# Tuning a nanobody against an HNH endonuclease

A tryptophan on a helix marks this site on the target, an HNH endonuclease, and the starting nanobody lays a tryptophan of its own against it.

Target sequence: MNTAFDAIDFSVAMTNQLFSYDSKTGVIRLKSTGCKIGNLNTADGGTRIEYNGKTLSGARVAWIIETGNTIPPGFAVVCRQRTPGHYGNRMSNLYLVDVARDPNFYA

Starting nanobody: EVQLVESGGGLVQPGGSLRLSCAASGFQFKAVHHSWVRQAPGKGLEWIGRIQTAQGMGYNPSLESLVTISRDNSKNTLYLQMNSLRAEDTATYYCARVGHIQQKPGWTWKYWGQGTTVTVSS

Structure prediction before any mutation:
């Protein structure tokens, strides 16, 4: 099951204000502390970020920061290769997928 | 009306180079960051890179040695230079506005054009 699709997005501005992202390593940090954030989420190969009672997808946060764009409605950010830890969120491993065209996305 | 129109695609031999253009209208081009994305047949959308208004550029690490993004504010045009092209670079290439500040989620996908198709084949 892929619960990352149910995660919320903050705005581009808020996401950049709160988090930093290293596109080569996939590491996301909380800017206020400098600490790495995100727990492994085995369902989607990425990470889950808990912030102020909200759940965010690490892959979506990475996409938003690096591209400066929101994610279009009905699209998910997916990892091409599932790898341990933060490395799955490196930019070279992220793609947008139209969920309506991938019937196995929710399976 | 905001429009982005990609052009410059076509058939190119492996090892070749190509410059794509994205003509913008209906907004203050110089005040907006832009991105290039691409989609190979049957694949998801891959982010290529972005260019900021004042010189900031970021590239997908897998592509950064092969591509260069530039802008010409006097022509309201964004460019993507690609070198050393391979069959895996066959895709439809899109330019997009970067939704920075207080734009609603999802509105940025309306400002992707119909794309320009690049085919790398011998």
């Amino acid at each position: 099951m892929n619960t990352a699709f149910d995660a919320i997005d903050f705005s581009v501005a808020m996401t950049n204000q709160l988090f930093s992202y290293d596109s080569k390593t996939g590491v996301i940090r909380l800017k206020s502390t400098g600490c790495k954030i995100g727990n492994l989420n085995t369902a989607d190969g990425g990470t889950r970020i808990e912030y102020n009672g909200k759940t965010l997808s690490g892959a979506r946060v990475a996409w938003i920061i690096e591209t400066g764009n929101t994610i279009p409605p009905g699209f998910a950010v997916v990892c091409r290769q599932r790898t341990p830890g933060h490395y799955g969120n490196r930019m070279s491993n992220l793609y947008l997928v139209d969920v309506a065209r991938d019937p196995n996305f929710y399976a | 009306e905001v429009q982005l129109v990609e052009s410059g695609g076509g058939l190119v031999q492996p090892g070749g180079s190509l410059r794509l253009s994205c003509a913008a209208s209906g907004f203050q081009f110089k005040a907006v960051h832009h991105s290039w994305v691409r989609q190979a047949p049957g694949k998801g959308l891959e982010w290529i890179g972005r260019i900021q208004t004042a010189q900031g550029m970021g590239y997908n690490p897998s592509l950064e040695s092969l591509v260069t993004i530039s802008r010409d504010n006097s022509k309201n045009t964004l460019y993507l230079q690609m070198n050393s092209l391979r069959a895996e670079d066959t895709a439809t290439y899109y330019c997009a506005r970067v939704g920075h500040i207080q734009q609603k989620p999802g509105w940025t996908w309306k400002y992707w054009g119909q794309g320009t198709t690049v085919t790398v084949s011998s």

Numbering runs sequentially along each chain, not by an antibody scheme, and residues belong to the binder unless marked as the target's. Framework W47 rests against target W63, E66, T67 and M91. L45 shares a backbone hydrogen bond with target strand residue L96, and E64 forms a salt bridge with target K24. The binding loops CDR2 and CDR3 add further contacts.

All structures and binding effects here are computed, not measured. Each trial changes the parent, meaning the best design so far.

## Trial 1: H33Y

Problem: Evaluate how H33Y affects this binder compared with the parent.

Solution: It probably underperforms the parent by a wide margin. H33, in CDR1, has no steady target contact, yet with tyrosine the binder cannot be placed reliably. The contacts do not explain this.

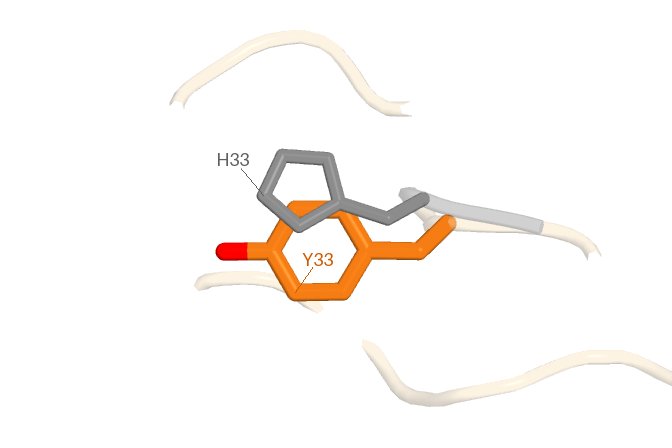
H33Y is shown with the old side chain gray and the new one orange, and no target residue (blue in other close-ups) is near enough to draw. Throughout, dashed lines are the polar contacts of just the one model drawn; the discussion ignores those that don't recur across predictions.

## Trial 2: G56N, G99P and I101S

Problem: Any binding penalty from G56N, G99P and I101S together?

Solution: Yes, a large predicted penalty. In the parent, CDR2's G56 makes no lasting contact, while in CDR3, G99 grazes target G68 and N69 and I101 grazes target A13. The variant has no dependable pose. Replacing glycines may restrict the loops, but no single change can be blamed.

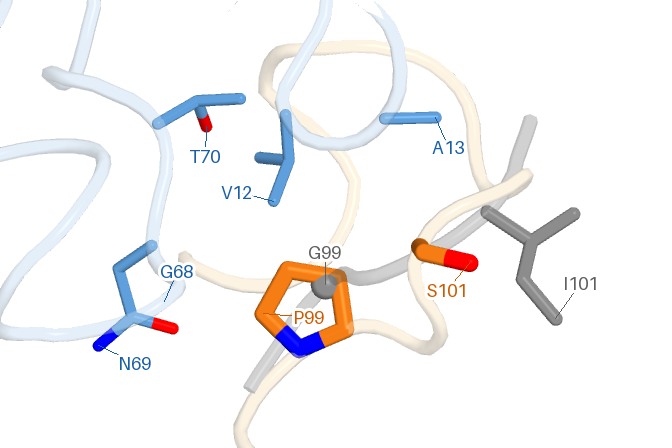
G99P and I101S appear with target V12, A13, G68, N69 and T70.

## Trial 3: R50Y

Problem: By your best estimate, does R50Y strengthen, weaken or preserve binding?

Solution: It weakens binding greatly, by this prediction. R50, in CDR2, hydrogen-bonds to the backbone of target E66 and leans on target T67. Tyrosine leaves the pose uncertain, perhaps because a rigid ring cannot reproduce arginine's flexible reach toward this helix.

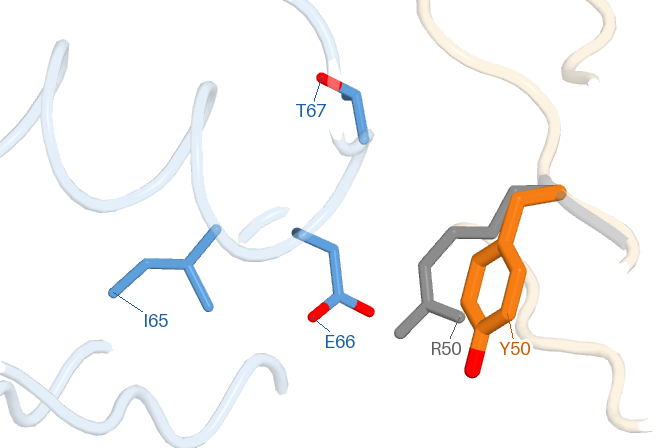
R50Y is laid onto the parent's pose beside target I65, E66 and T67.

## Trial 4: R50N, R97L and G106E

Problem: Can you tell whether R50N, R97L and G106E damage the interface?

Solution: Yes, predicted binding suffers badly. Besides R50's helix contacts, the parent has CDR3's R97 brushing target N69 and G106's backbone hydrogen-bonding to target T70. No reliable complex emerges afterward. Asparagine may be too short to replace R50, though the three effects are entangled.

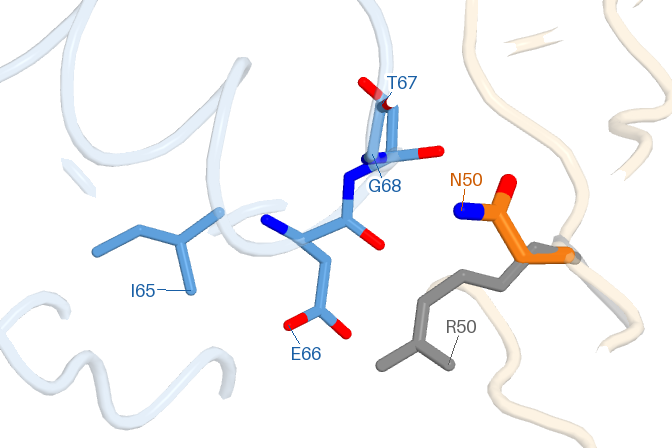
R50N is overlaid on the parent's pose with target I65 through G68.

## Trial 5: R97L

Problem: What happens to binding with R97L alone?

Solution: Predicted binding gets much weaker. R97 only skims target N69, but leucine is enough to unsettle the pose. Arginine's length or charge may support CDR3 beside this polar target loop.

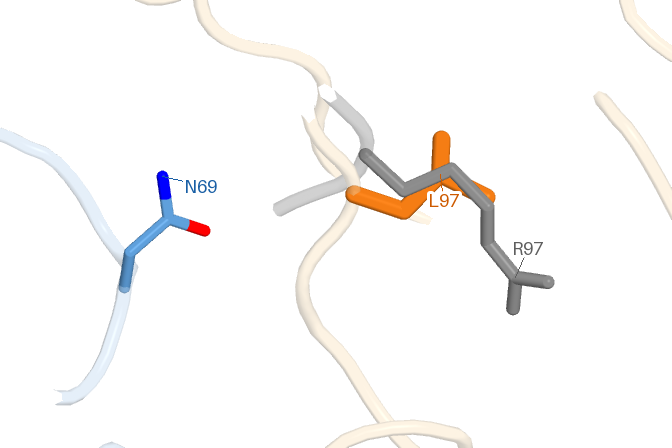
R97L is shown near target N69.

## Trial 6: W109K

Problem: Could W109K boost affinity for the target?

Solution: No, it is expected to reduce binding sharply. W109, in CDR3, lies against target P72, a common pairing of aromatic ring and proline. The lysine variant cannot be placed with confidence, so whether that contact accounts for the drop is unclear.

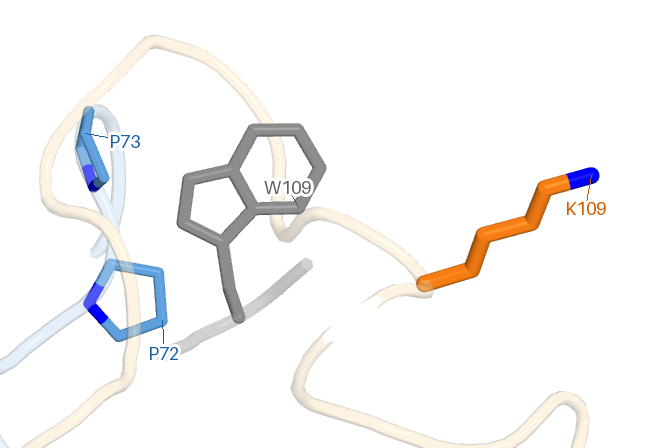
W109K is laid onto the parent's pose beside target P72 and P73.

## Trial 7: S35F

Problem: Evaluate how S35F compares with the parent.

Solution: It probably falls far short. S35, in CDR1, lightly touches target T67, and phenylalanine yields no trustworthy pose. A bulky ring plausibly crowds a space that suits serine.

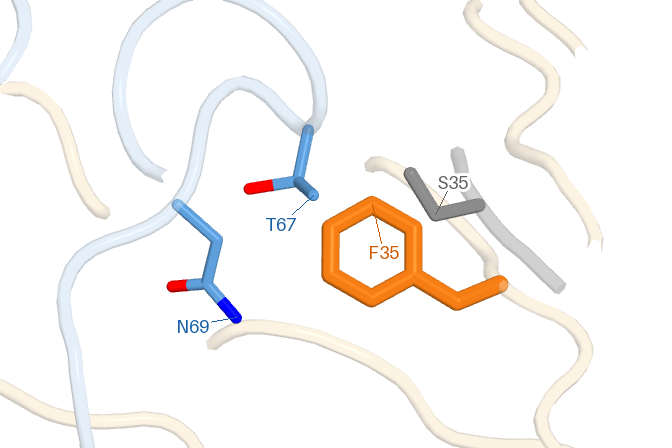
S35F appears with target T67 and N69.

## Trial 8: A54E, M57I and V98F

Problem: Any binding penalty from A54E, M57I and V98F?

Solution: Yes, a predicted penalty. A54 and M57 in CDR2 lack stable contacts, whereas V98 in CDR3 nestles against target G68 and N69. The variant's placement is uncertain. Phenylalanine may be too large for that loop, but its effect is not isolated.

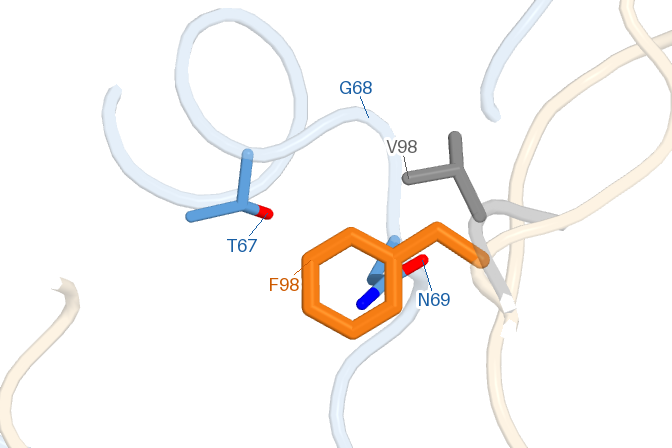
V98F is overlaid on the parent's pose with target T67, G68 and N69.

## Trial 9: T53N

Problem: Would you estimate that T53N strengthens, weakens or preserves binding?

Solution: It strengthens binding, by this prediction. Neither residue at this CDR2 position holds a target contact, but elsewhere W112 now meets target F75. The benefit may be indirect, through a shift in how the binder sits. T53N is carried forward.

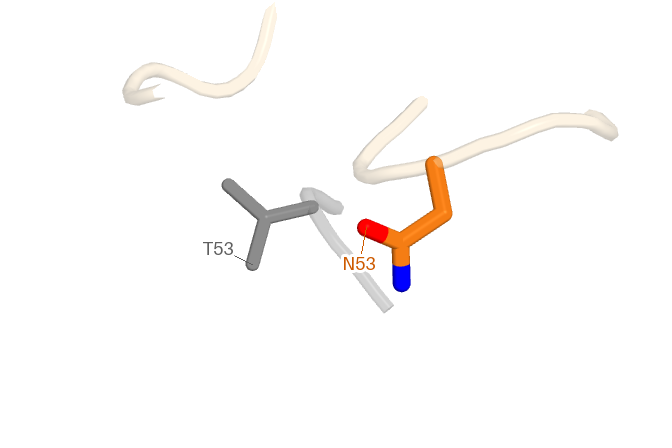
T53N is shown with no target residue close enough to draw.

## Trial 10: R50G

Problem: Can you tell whether R50G damages the interface?

Solution: Yes, modelled binding suffers severely. R50 rests on target T67 in this parent, and removing its side chain leaves no convincing pose. With tyrosine also disfavored, the position seems to need arginine's particular reach and polarity.

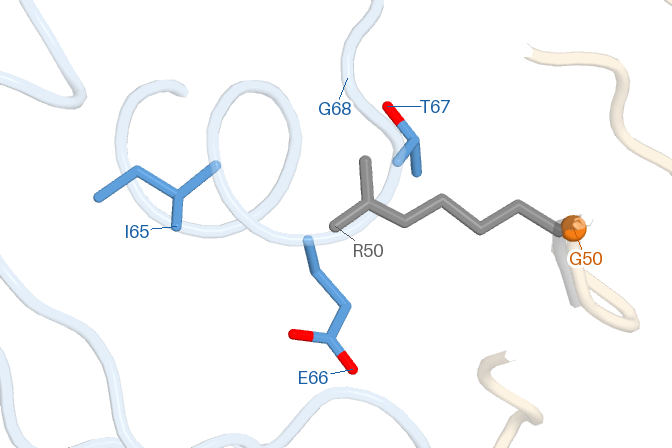
R50G is laid onto the parent's pose beside target I65 through G68.

## Trial 11: I101S

Problem: What happens to binding if we go with I101S alone?

Solution: Very little; predicted binding is roughly unchanged. Serine gives up isoleucine's hydrophobic contact with target V12, and L45 loses touch with target F75. Both contacts appear dispensable, and the parent stays.

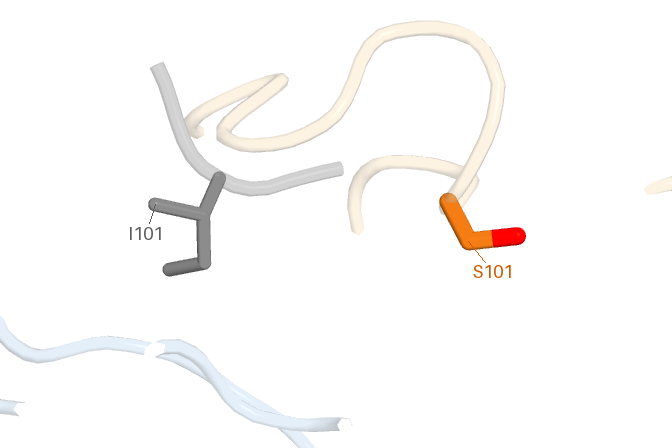
I101S is shown with the parent laid onto the new pose and no target residue in drawing range.

## Trial 12: H33Y

Problem: Could H33Y boost affinity now that N53 is present?

Solution: No, it is again predicted to reduce binding greatly. H33 still has no steady contact, and tyrosine again leaves the pose unresolved. Histidine may help shape the binder's own loops.

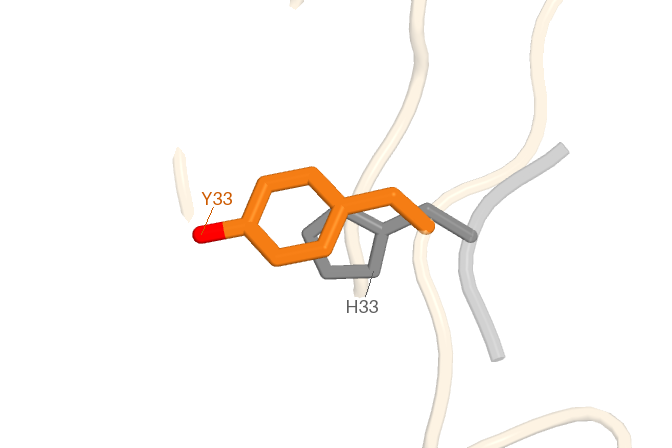
H33Y is shown with no target residue near enough to include.

## Trial 13: G99P

Problem: Evaluate how G99P alone compares with the parent.

Solution: It probably performs far worse. G99's backbone hydrogen-bonds to target N69 in this parent, while the proline variant has no reliable placement. Proline lacks an amide hydrogen and restricts backbone angles, either of which could disrupt that bond.

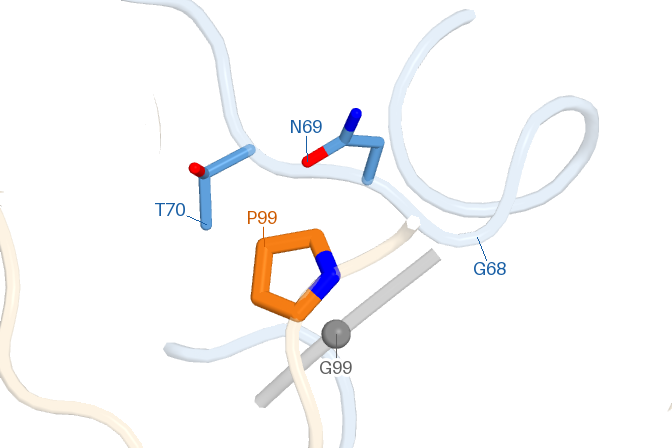
G99P appears with target G68, N69 and T70.

## Trial 14: G58K, I101S and Q102D

Problem: Any binding penalty from G58K, I101S and Q102D?

Solution: None; the prediction is a bonus. Where G58 in CDR2 has no steady contact, K58 lies along target E66 and forms a salt bridge with it. S101 gives up target V12, position 102 stays unengaged, and L45 and W112 both leave target F75.

The new charge pair is the likeliest cause, since I101S alone is about neutral, but Q102D may contribute. All three changes are carried forward.

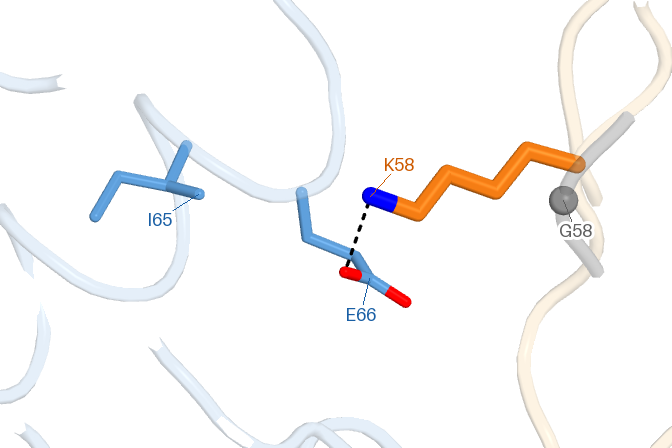
G58K appears with target I65 and E66.

## Trial 15: W107D

Problem: By your best estimate, does W107D strengthen, weaken or preserve binding?

Solution: It strengthens binding, as computed. Neither side chain at this CDR3 position steadily touches the target. However, R97 gains a backbone hydrogen bond to target N69 as V98 loses its contact there, suggesting that the loop resettles. W107D joins the parent.

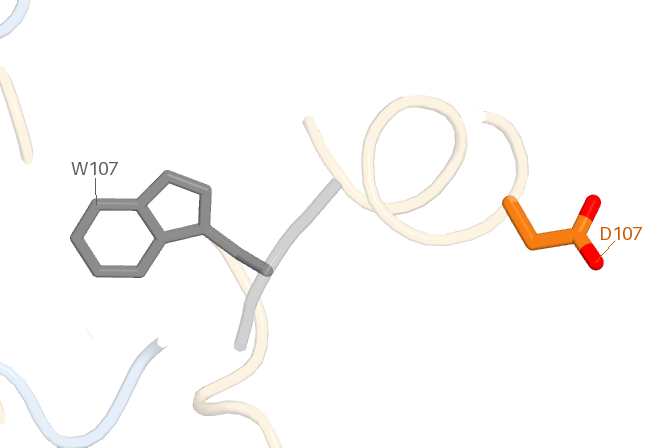
W107D is shown with the parent laid onto the new pose and no target residue close enough to draw.

## Trial 16: H100N

Problem: Can you tell whether H100N damages the interface?

Solution: No, predicted binding holds about level. H100 in CDR3 has no lasting contact, and asparagine merely grazes target V12, apparently too lightly to matter. The change is not kept.

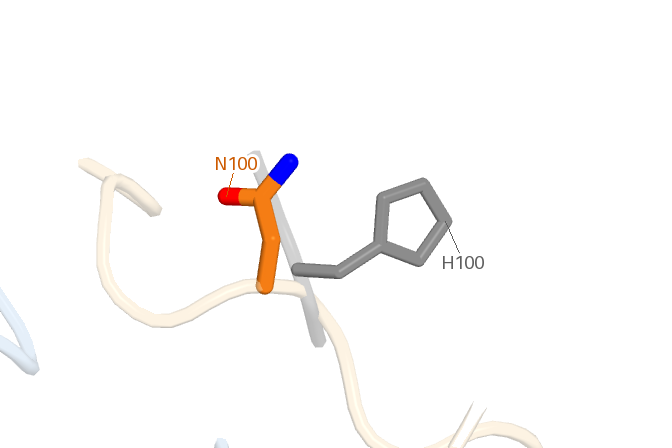
H100N is shown with no target residue in drawing range.

## Trial 17: W109R

Problem: What happens to binding if we go with W109R?

Solution: Nothing much, by this prediction. Arginine loses tryptophan's contact with target P72, while framework N60 gains a hydrogen bond to the backbone of target M91, which may compensate. W109K fares far worse in an earlier parent, so either the side chain or the surrounding changes could explain the difference. The parent keeps W109.

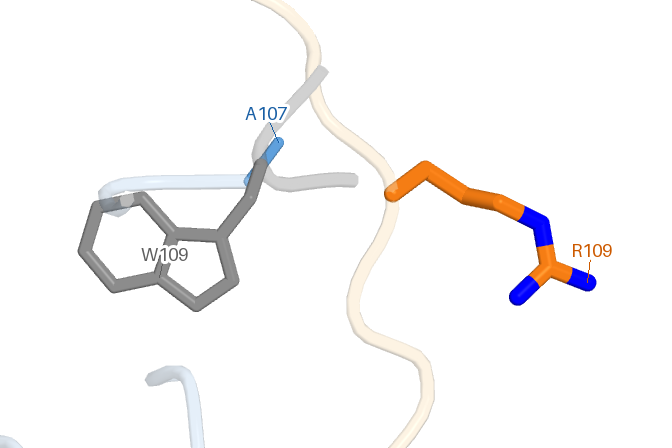
W109R appears near target A107, with the parent laid onto the new pose.

## The design with T53N, G58K, I101S, Q102D and W107D

The best design comes from trial 15. It is predicted to bind far better than the start, with moderate confidence in the modelled interface.

Final sequence: EVQLVESGGGLVQPGGSLRLSCAASGFQFKAVHHSWVRQAPGKGLEWIGRIQNAQGMKYNPSLESLVTISRDNSKNTLYLQMNSLRAEDTATYYCARVGHSDQKPGDTWKYWGQGTTVTVSS

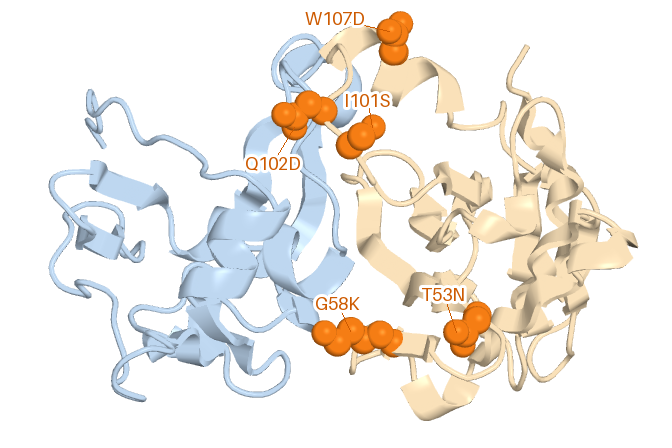
The whole complex shows the target in pale blue and the binder in pale orange, with side chains that differ from the start as orange spheres.

## What this target wants

The predictions favor a binder whose framework supplies much of the interface. Aromatic W47 covers target W63, E66, T67 and M91, while L45 and E46 meet the target strand at L96 and Y95. N60, P61 and S62 together contact target S23, K24, M91 and S92, and acidic E64 pairs with target K24. No trial changes these positions, so their importance is inferred from contacts.

Near target E66 and T67, the favored side chains are long and positive: arginine at 50 and probably lysine at 58. Along target G68 and N69, the predictions favor R97, compact V98 and flexible G99, with backbone hydrogen bonds from positions 97 and 99. W109 covers target P72, although arginine is tolerated there in the final design. N53 and D107 are favored despite having no steady contact.

The predictions argue against tyrosine or glycine at 50, aromatic replacements such as H33Y and S35F, leucine at 97, proline at 99 and, at least in the starting design, lysine at 109. Several of these positions hardly touch the target, so sparse contact does not make a residue safe to change.